# Minibinder design review: large ribosomal subunit protein mL67 from Harpellales

Target sequence: MENLAIYLFRNLKTKQVLVSKSSNFLNNNQLLKQFTNNAIKPLLVRPDMWSPMVVLHGFKSIDLQNNMFSLLSTPVPPPETVIQRSGISLEEYKRFPLEKKREFERNMIEPKLDQLCRAILFLNYKKIDYSLTLFWENYAFMNSITRETLKWPENISHKKLDLVKGNMILNPELRKLSKIKI

Starting binder: NVLTIDDFLEFIRILFEDVDDEELDKQLEEIREDYEENKDDDDDSFVPTEKTRGIVAELFLLRDRKQ

Co-folded model of the target and the binder:
């Protein structure tokens, strides 16, 4: 029985995040629907600007994959975690030029990783039976959770994502999910 | 096992734990109503609709108004 996956892509410039059930980054219109703020929404999704930061692997059913995708693609929690991590007071933030405020609003890496951790913990809370491995491009992402009370549950595995230029994933477990290989 | 609409709404409450409970309950009821209206479309999985995404974005604005 083949395992299913979910990919979290980050924008290399803006740090925006997209969630996908496919390693193929080709459905711009469907991906763009994840952005609810038109002021920061990209005009199109350029494949060369996005790289996987974490891949969830090991979904044993399409239903569980779809449940997790729904939890993760839900529009994001507020940007306060980004402000708090920066050590900036709310009064200082209000005084920022609009362009700098937009920069903070675009950076969704930490909020989305908090959301991911909360989603996995939520599966445990609901006693859902799952077996997930998280493949990380960089373990710094794994360690970037911004709340002291939020920890990865012990019942998931963490591995290194073996990623080369062009977003080619070399991990044997994940290559069967990648479609055509040239 | 799969997650229900009630499970999804509970997850939203966790994500917006800082929002006033009275306002959050109002918005979650709107999401439930949107789900109930659309499940006649034979959709077995819950994926946020455009309307539900708008409701969640409203929750974000409600939080900012607290200042």
């Amino acid at each position: 029985m083949e395992n299913l996956a979910i990919y979290l892509f980050r924008n290399l410039k803006t740090k925006q995040v997209l969630v996908s059930k496919s390693s193929n980054f080709l459905n711009n219109n469907q991906l763009l629907k994840q952005f609810t703020n038109n002021a920061i929404k990209p005009l199109l999704v350029r494949p060369d600007m996005w790289s996987p930061m974490v891949v969830l692997h090991g979904f044993k059913s399409i239903d569980l994959q779809n449940n997790m995708f729904s939890l993760l693609s839900t529009p994001v929690p507020p940007p306060e975690t980004v402000i708090q991590r920066s050590g900036i007071s709310l009064e200082e933030y209000k005084r920022f030029p609009l362009e700098k405020k937009r920069e903070f609003e675009r950076n969704m890496i930490e909020p989305k990783l908090d959301q991911l951790c909360r989603a996995i913990l939520f599966l445990n809370y609901k006693k859902i039976d799952y077996s997930l491995t998280l493949f990380w491009e960089n373990y710094a992402f794994m360690n970037s959770i911004t709340r002291e009370t939020l920890k990865w549950p012990e019942n998931i595995s963490h591995k290194k994502l073996d990623l080369v230029k062009g977003n080619m994933i070399l991990n044997p477990e994940l290559r069967k999910l990648s479609k055509i290989k040239i | 096992n799969v997650l229900t609409i009630d499970d999804f709404l509970e997850f939203i409450r966790i994500l917006f734990e800082d929002v006033d409970d009275e306002e959050l309950d109002k918005q979650l009821e709107e999401i439930r109503e949107d789900y109930e209206e659309n499940k006649d479309d034979d959709d077995d999985s819950f994926v946020p609709t455009e309307k539900t995404r708008g409701i969640v974005a409203e929750l974000f604005l409600l939080r900012d108004r607290k200042q």

Every structure and binding effect described here was predicted by computation rather than measured.

## Trial 1: positions 1, 8 and 60

Changing binder Asn1 to Ser, Phe8 to Tyr and Phe60 to Tyr was expected to enhance affinity. Ser1 gained a backbone hydrogen bond with target Asn67. Tyr8 hydrogen-bonded to target Thr74, whereas Phe8 had rested against Leu71. Tyr60 shifted from target Pro78 and Pro79 toward Val76 and Pro77, bonding to the Pro75 backbone. Tyrosine adds a hydrogen-bonding tip to an aromatic ring, which plausibly suited both sites, though no change was isolated. This design became the baseline.

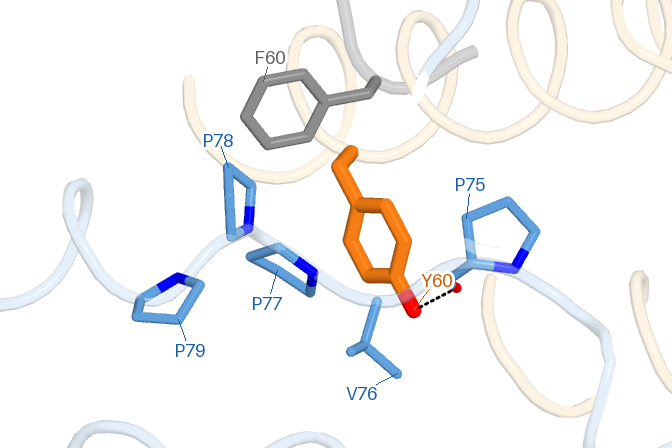
Binder Phe60 to Tyr beside target Pro75 through Pro79, with the old side chain gray, the new one orange and target residues blue. Here and below, any dashes link polar atoms that lie close in one sampled model; the description keeps to bonds found in a majority of the models.

## Trial 2: positions 2 and 57

With binder Val2 to Ile and Ala57 to Thr, computed binding went up. Val2 had touched target Asp63; the larger Ile2 also reached hydrophobic Leu64 and Ile128 and made a backbone hydrogen bond with Asn67. Thr57 only grazed the target. Ile2 seemed the likelier contributor, but the changes were tested, and carried forward, together.

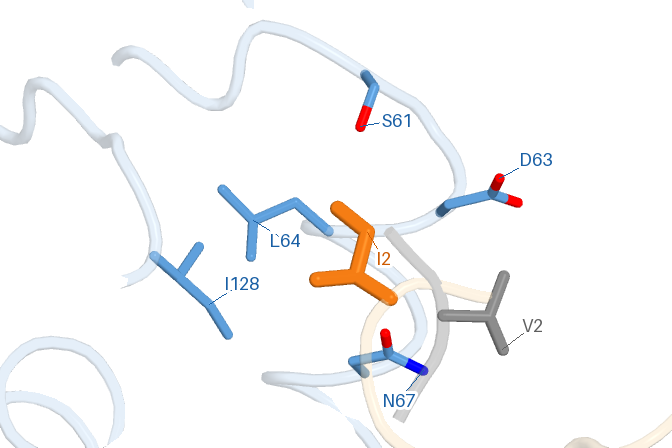
Binder Val2 to Ile near target Asp63, Leu64, Asn67 and Ile128.

## Trial 3: positions 1 and 11

Binder Ser1 to Asp with Phe11 to Val came out far behind in the prediction. No reliable bound arrangement emerged. In the baseline, Ser1 hydrogen-bonded to target Asn67, and the Phe11 ring lay against target Leu71, Arg118, Ala119 and Phe122. Valine was probably too small for that largely hydrophobic site, though Asp1 may also have hurt. Neither was kept.

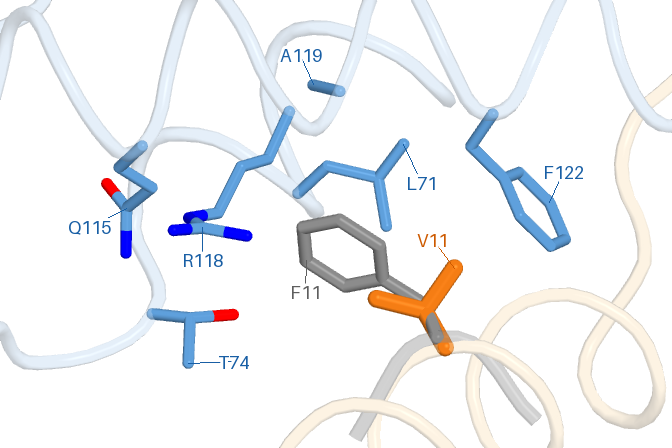
Binder Phe11 to Val with target Leu71, Arg118, Ala119 and Phe122.

## Trial 4: positions 50, 56 and 64

The combination of binder Glu50 to Arg, Val56 to Leu and Asp64 to Asn underperformed in silico. Arg50 found no lasting partner, Leu56 touched target Thr74 and Pro75 as valine had, and neutral Asn64 gave up a salt bridge with target Arg85. The binder shifted, breaking the bond from its Tyr8 to target Thr74. The causes could not be separated, and the baseline stood.

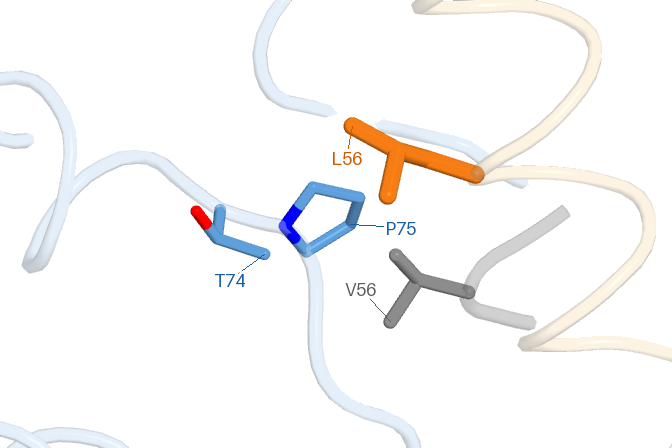
Binder Val56 to Leu beside target Thr74 and Pro75.

## Trial 5: position 45

Computed binding went down when binder Ser45 was changed to Asp. This loop residue, previously without a steady partner, hydrogen-bonded to target Asn66. However, binder Phe46 left target Asn67 for a backbone bond with Ser70, and binder Gly54 lost its bond to target Asn37. The gains apparently did not offset the losses, so Ser45 stayed.

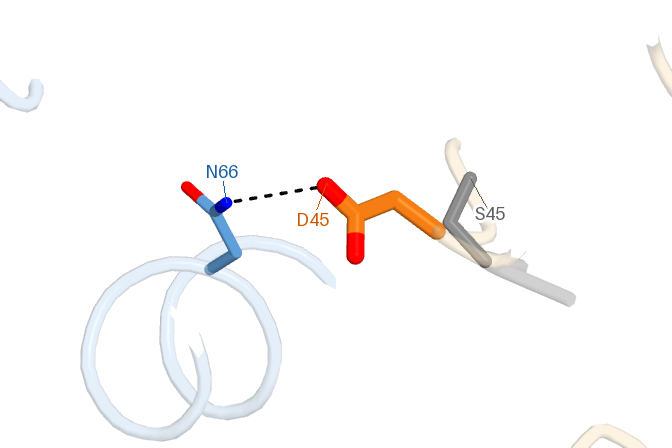
Binder Ser45 to Asp next to target Asn66.

## Trial 6: positions 8, 12 and 64

Together, binder Tyr8 to Leu, Ile12 to Glu and Asp64 to Glu were expected to reduce affinity sharply. Leu8 still touched target Leu71 but had no hydroxyl for Thr74, which Glu12 now lay against. Glu64 lost the salt bridge to target Arg85. The binder also moved, bringing its Asp44 near the like-charged target Asp63. Any of these could have mattered, and the set was dropped.

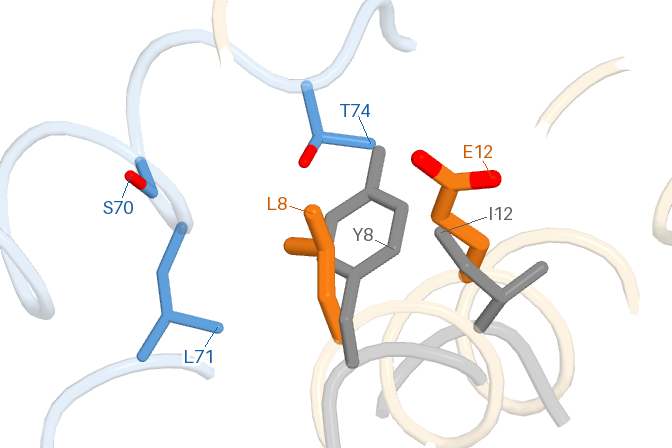
Binder Tyr8 to Leu and Ile12 to Glu near target Ser70, Leu71 and Thr74.

## Trial 7: position 49

Binder Thr49 to Leu outperformed the baseline in silico. Neither side chain made steady contact with the target. Nearby, binder Val47 gained a backbone hydrogen bond with target Ser70, while binder Leu3 lost contact with target Leu71 and Phe122. Leucine may have acted indirectly, by settling its loop against the target. This design became the new baseline.

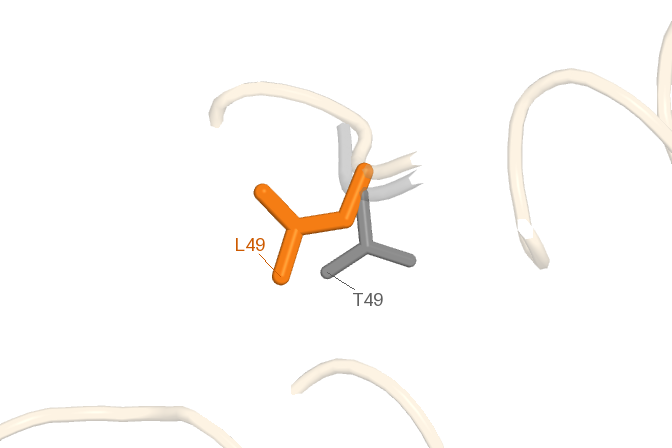
Binder Thr49 to Leu, with no target residue close enough to draw.

## Trial 8: positions 3, 56 and 60

Changing binder Leu3 to Trp, Val56 to Ile and Tyr60 to Phe lowered computed binding. Trp3 reached target Leu71, Phe122 and Leu123, but backbone bonds from binder positions 2 and 3 to target Asn67 disappeared. Ile56 added contact with target Thr74, while Phe60 lacked the hydroxyl that had bonded to the target's Pro75 backbone. Extra hydrophobic contact seemingly failed to repay the lost bonds, and none of the changes was kept.

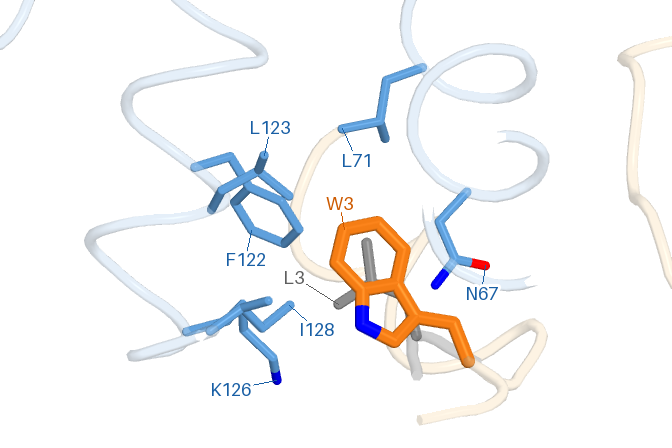
Binder Leu3 to Trp among target Asn67, Leu71, Phe122, Leu123, Lys126 and Ile128.

## Trial 9: position 15

Binder Leu15 to Asn fell far behind in the prediction. Both residues merely brushed target Arg118, so the contacts did not explain the drop. Asparagine is polar and a poor helix former, and may have weakened the binder's first helix or core. Leu15 was retained.

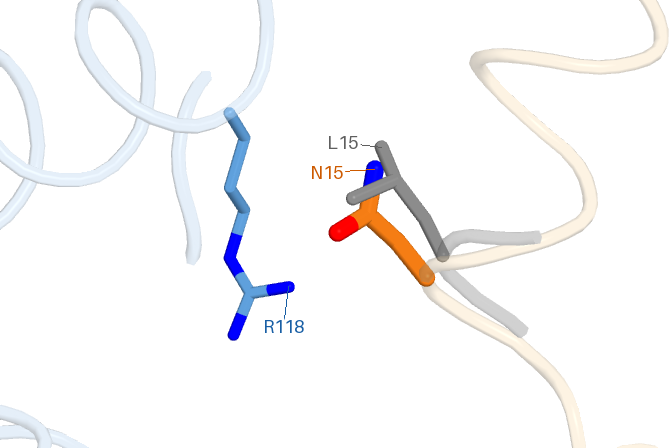
Binder Leu15 to Asn near target Arg118.

## Trial 10: position 11

Computed binding went down steeply with binder Phe11 to Ser. The ring's contacts with target Leu71, Arg118, Ala119 and Phe122 vanished, and the binder repositioned, leaving Ser11 by target Pro77 and pulling binder Val47 off target Phe69 and Ser70. This lone change suggested that Phe11 anchored the whole arrangement. It was not adopted.

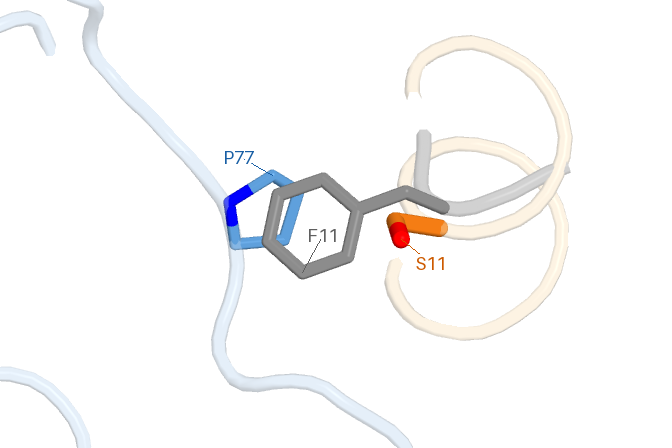
Binder Phe11 to Ser near target Pro77, with the old binder overlaid on the new pose.

## Trial 11: position 62

Binder Leu62 to Ile left predicted affinity about the same. Neither residue engaged the target steadily, and the only addition was contact between binder Pro48 and target Ser70. A similar hydrophobic side chain was apparently tolerated here, but the baseline kept Leu62.

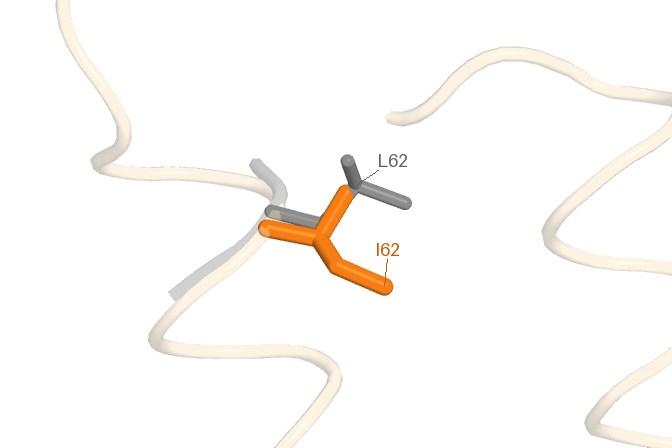
Binder Leu62 to Ile, with no target residue within drawing range.

## Trial 12: position 3

Changing binder Leu3 to Asn was expected to reduce affinity. Leu3 had nestled against target Asn67, Lys126 and Ile128, whereas Asn3 held no stable contact. Binder positions 1 through 3 all lost their hydrogen bonds to target Asn67, although binder Asp7 gained one. Leucine probably held this terminal segment in place, and it stayed.

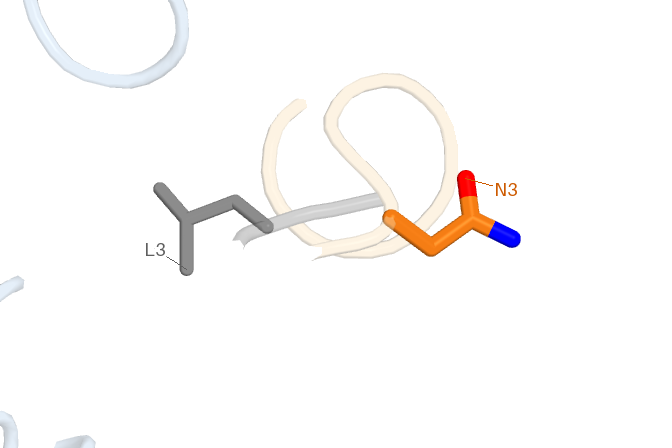
Binder Leu3 to Asn, with the old binder overlaid on the new pose and no target residue near enough to show.

## Trial 13: positions 45 and 63

Binder Ser45 to Asp with Arg63 to Leu underperformed badly in silico. Asp45 formed a salt bridge with target Lys21, and Leu63 met target Pro77, where Arg63 had lacked a steady partner. But the binder shifted, and its Val47 left target Phe69 and Ser70. Asp45 had already been unfavorable on an earlier baseline, so the share due to Leu63 was unclear. Both were discarded.

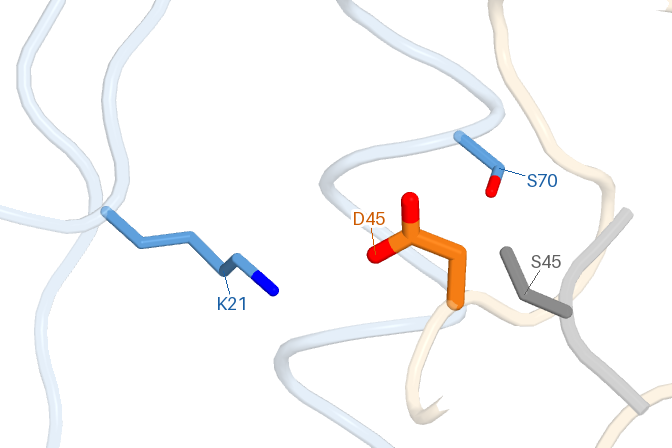
Binder Ser45 to Asp with target Lys21 and Ser70.

## Trial 14: position 26

Computed binding was essentially unchanged by binder Lys26 to Glu. This position in the second helix made no lasting target contact before or after, which probably explained why reversing its charge mattered so little. The baseline stood.

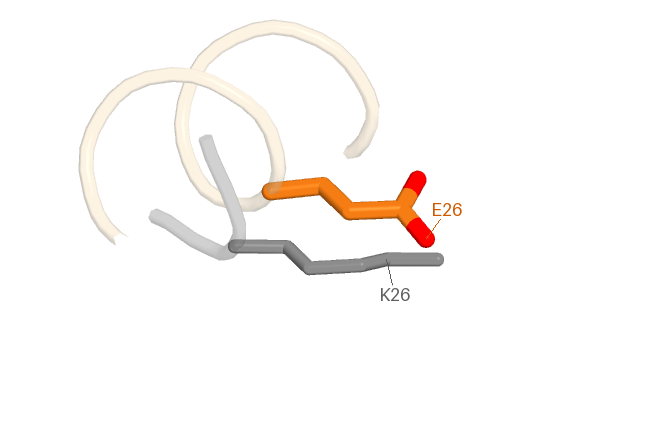
Binder Lys26 to Glu, with no target residue nearby to draw.

## Trial 15: position 8

With binder Tyr8 to Glu, the design came out far behind in the prediction. Glu8 hydrogen-bonded to target Ser70, giving up tyrosine's contact with Leu71 and its bond to Thr74. The binder moved, and its Val47 lost contact with target Phe69. A charged side chain seemed a poor substitute for a ring beside hydrophobic Leu71, so Tyr8 remained.

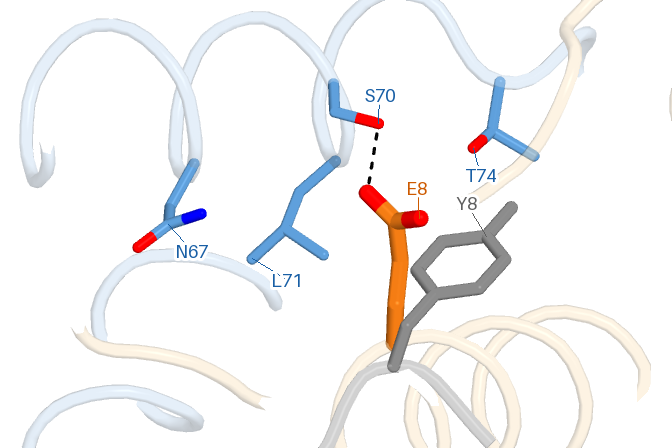
Binder Tyr8 to Glu near target Asn67, Ser70, Leu71 and Thr74.

## Trial 16: positions 11 and 63

Pairing binder Phe11 to Tyr with Arg63 to Leu was expected to reduce affinity greatly. Tyr11 kept most of the ring's contacts, apart from target Arg118, and hydrogen-bonded to target Gln115 and the Leu71 backbone. Leu63 touched target Pro78, while binder Pro48 and Arg53 lost contact with target Ser73 and Pro75, respectively. The site may have accommodated a hydroxyl poorly, but Leu63, also present in trial 13, could have been responsible. Neither was carried forward.

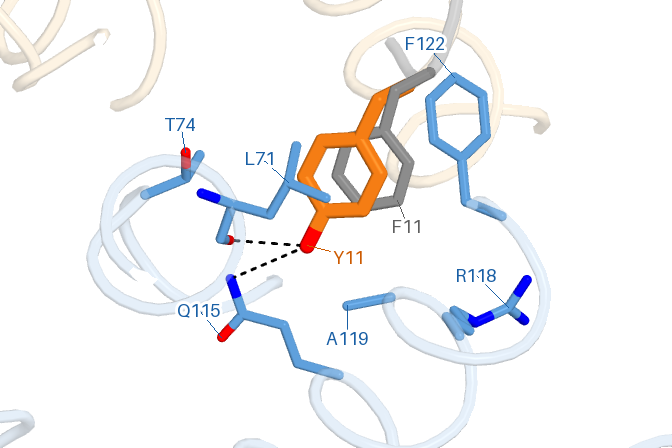
Binder Phe11 to Tyr among target Leu71, Gln115, Arg118, Ala119 and Phe122.

## Trial 17: positions 2 and 3

Binder Ile2 to Val and Leu3 to Val together sent computed binding far down. Val2 lost contact with target Leu64 and Ile128 and its backbone bond to Asn67. Val3 held on to target Asn67 but no longer reached Lys126 or Ile128. The shorter side chains probably left this patch uncovered, and the baseline was retained.

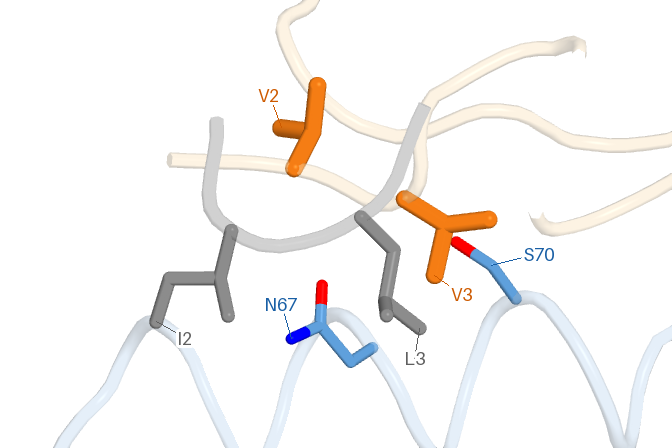
Binder Ile2 to Val and Leu3 to Val near target Asn67 and Ser70, with the old binder overlaid on the new pose.

## What the predictions favored

The best design came from trial 7. It carried Ser1, Ile2, Tyr8, Leu49, Thr57 and Tyr60, had a confidently modelled interface and far outperformed the starting binder in silico.

Final binder: SILTIDDYLEFIRILFEDVDDEELDKQLEEIREDYEENKDDDDDSFVPLEKTRGIVTELYLLRDRKQ

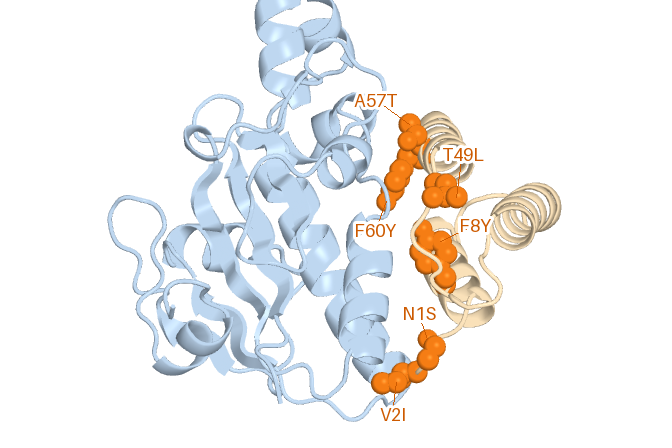
The final complex, with the target pale blue, the binder pale orange and side chains differing from the start as orange spheres.

The predictions favored phenylalanine at binder position 11, against target Leu71, Arg118, Ala119 and Phe122. They also favored isoleucine at binder position 2 and leucine at 3, covering target Leu64, Lys126 and Ile128 while their backbone bonded to Asn67. Tyrosines at binder positions 8 and 60 combined ring contact with hydrogen bonds to target Thr74 and the Pro75 backbone.

Leucine was preferred at binder positions 15 and 49, apparently for indirect reasons. Binder Asp7 and Glu10 paired with target Lys126, binder residues 46 through 48 lay along target Asn67 to Ser73, and binder Arg53 bonded to the backbone of target Gln34 and Ser73, but none of these binder residues was varied.

On the binder, the predictions argued against small side chains at 11, asparagine at 3 or 15, glutamate at 8 and aspartate at 45. Paired valines at 2 and 3 also fared poorly, as did leucine at 63, though only in combinations. Above all, they disfavored gaining a new contact at the cost of the existing hydrophobic anchors and backbone hydrogen bonds.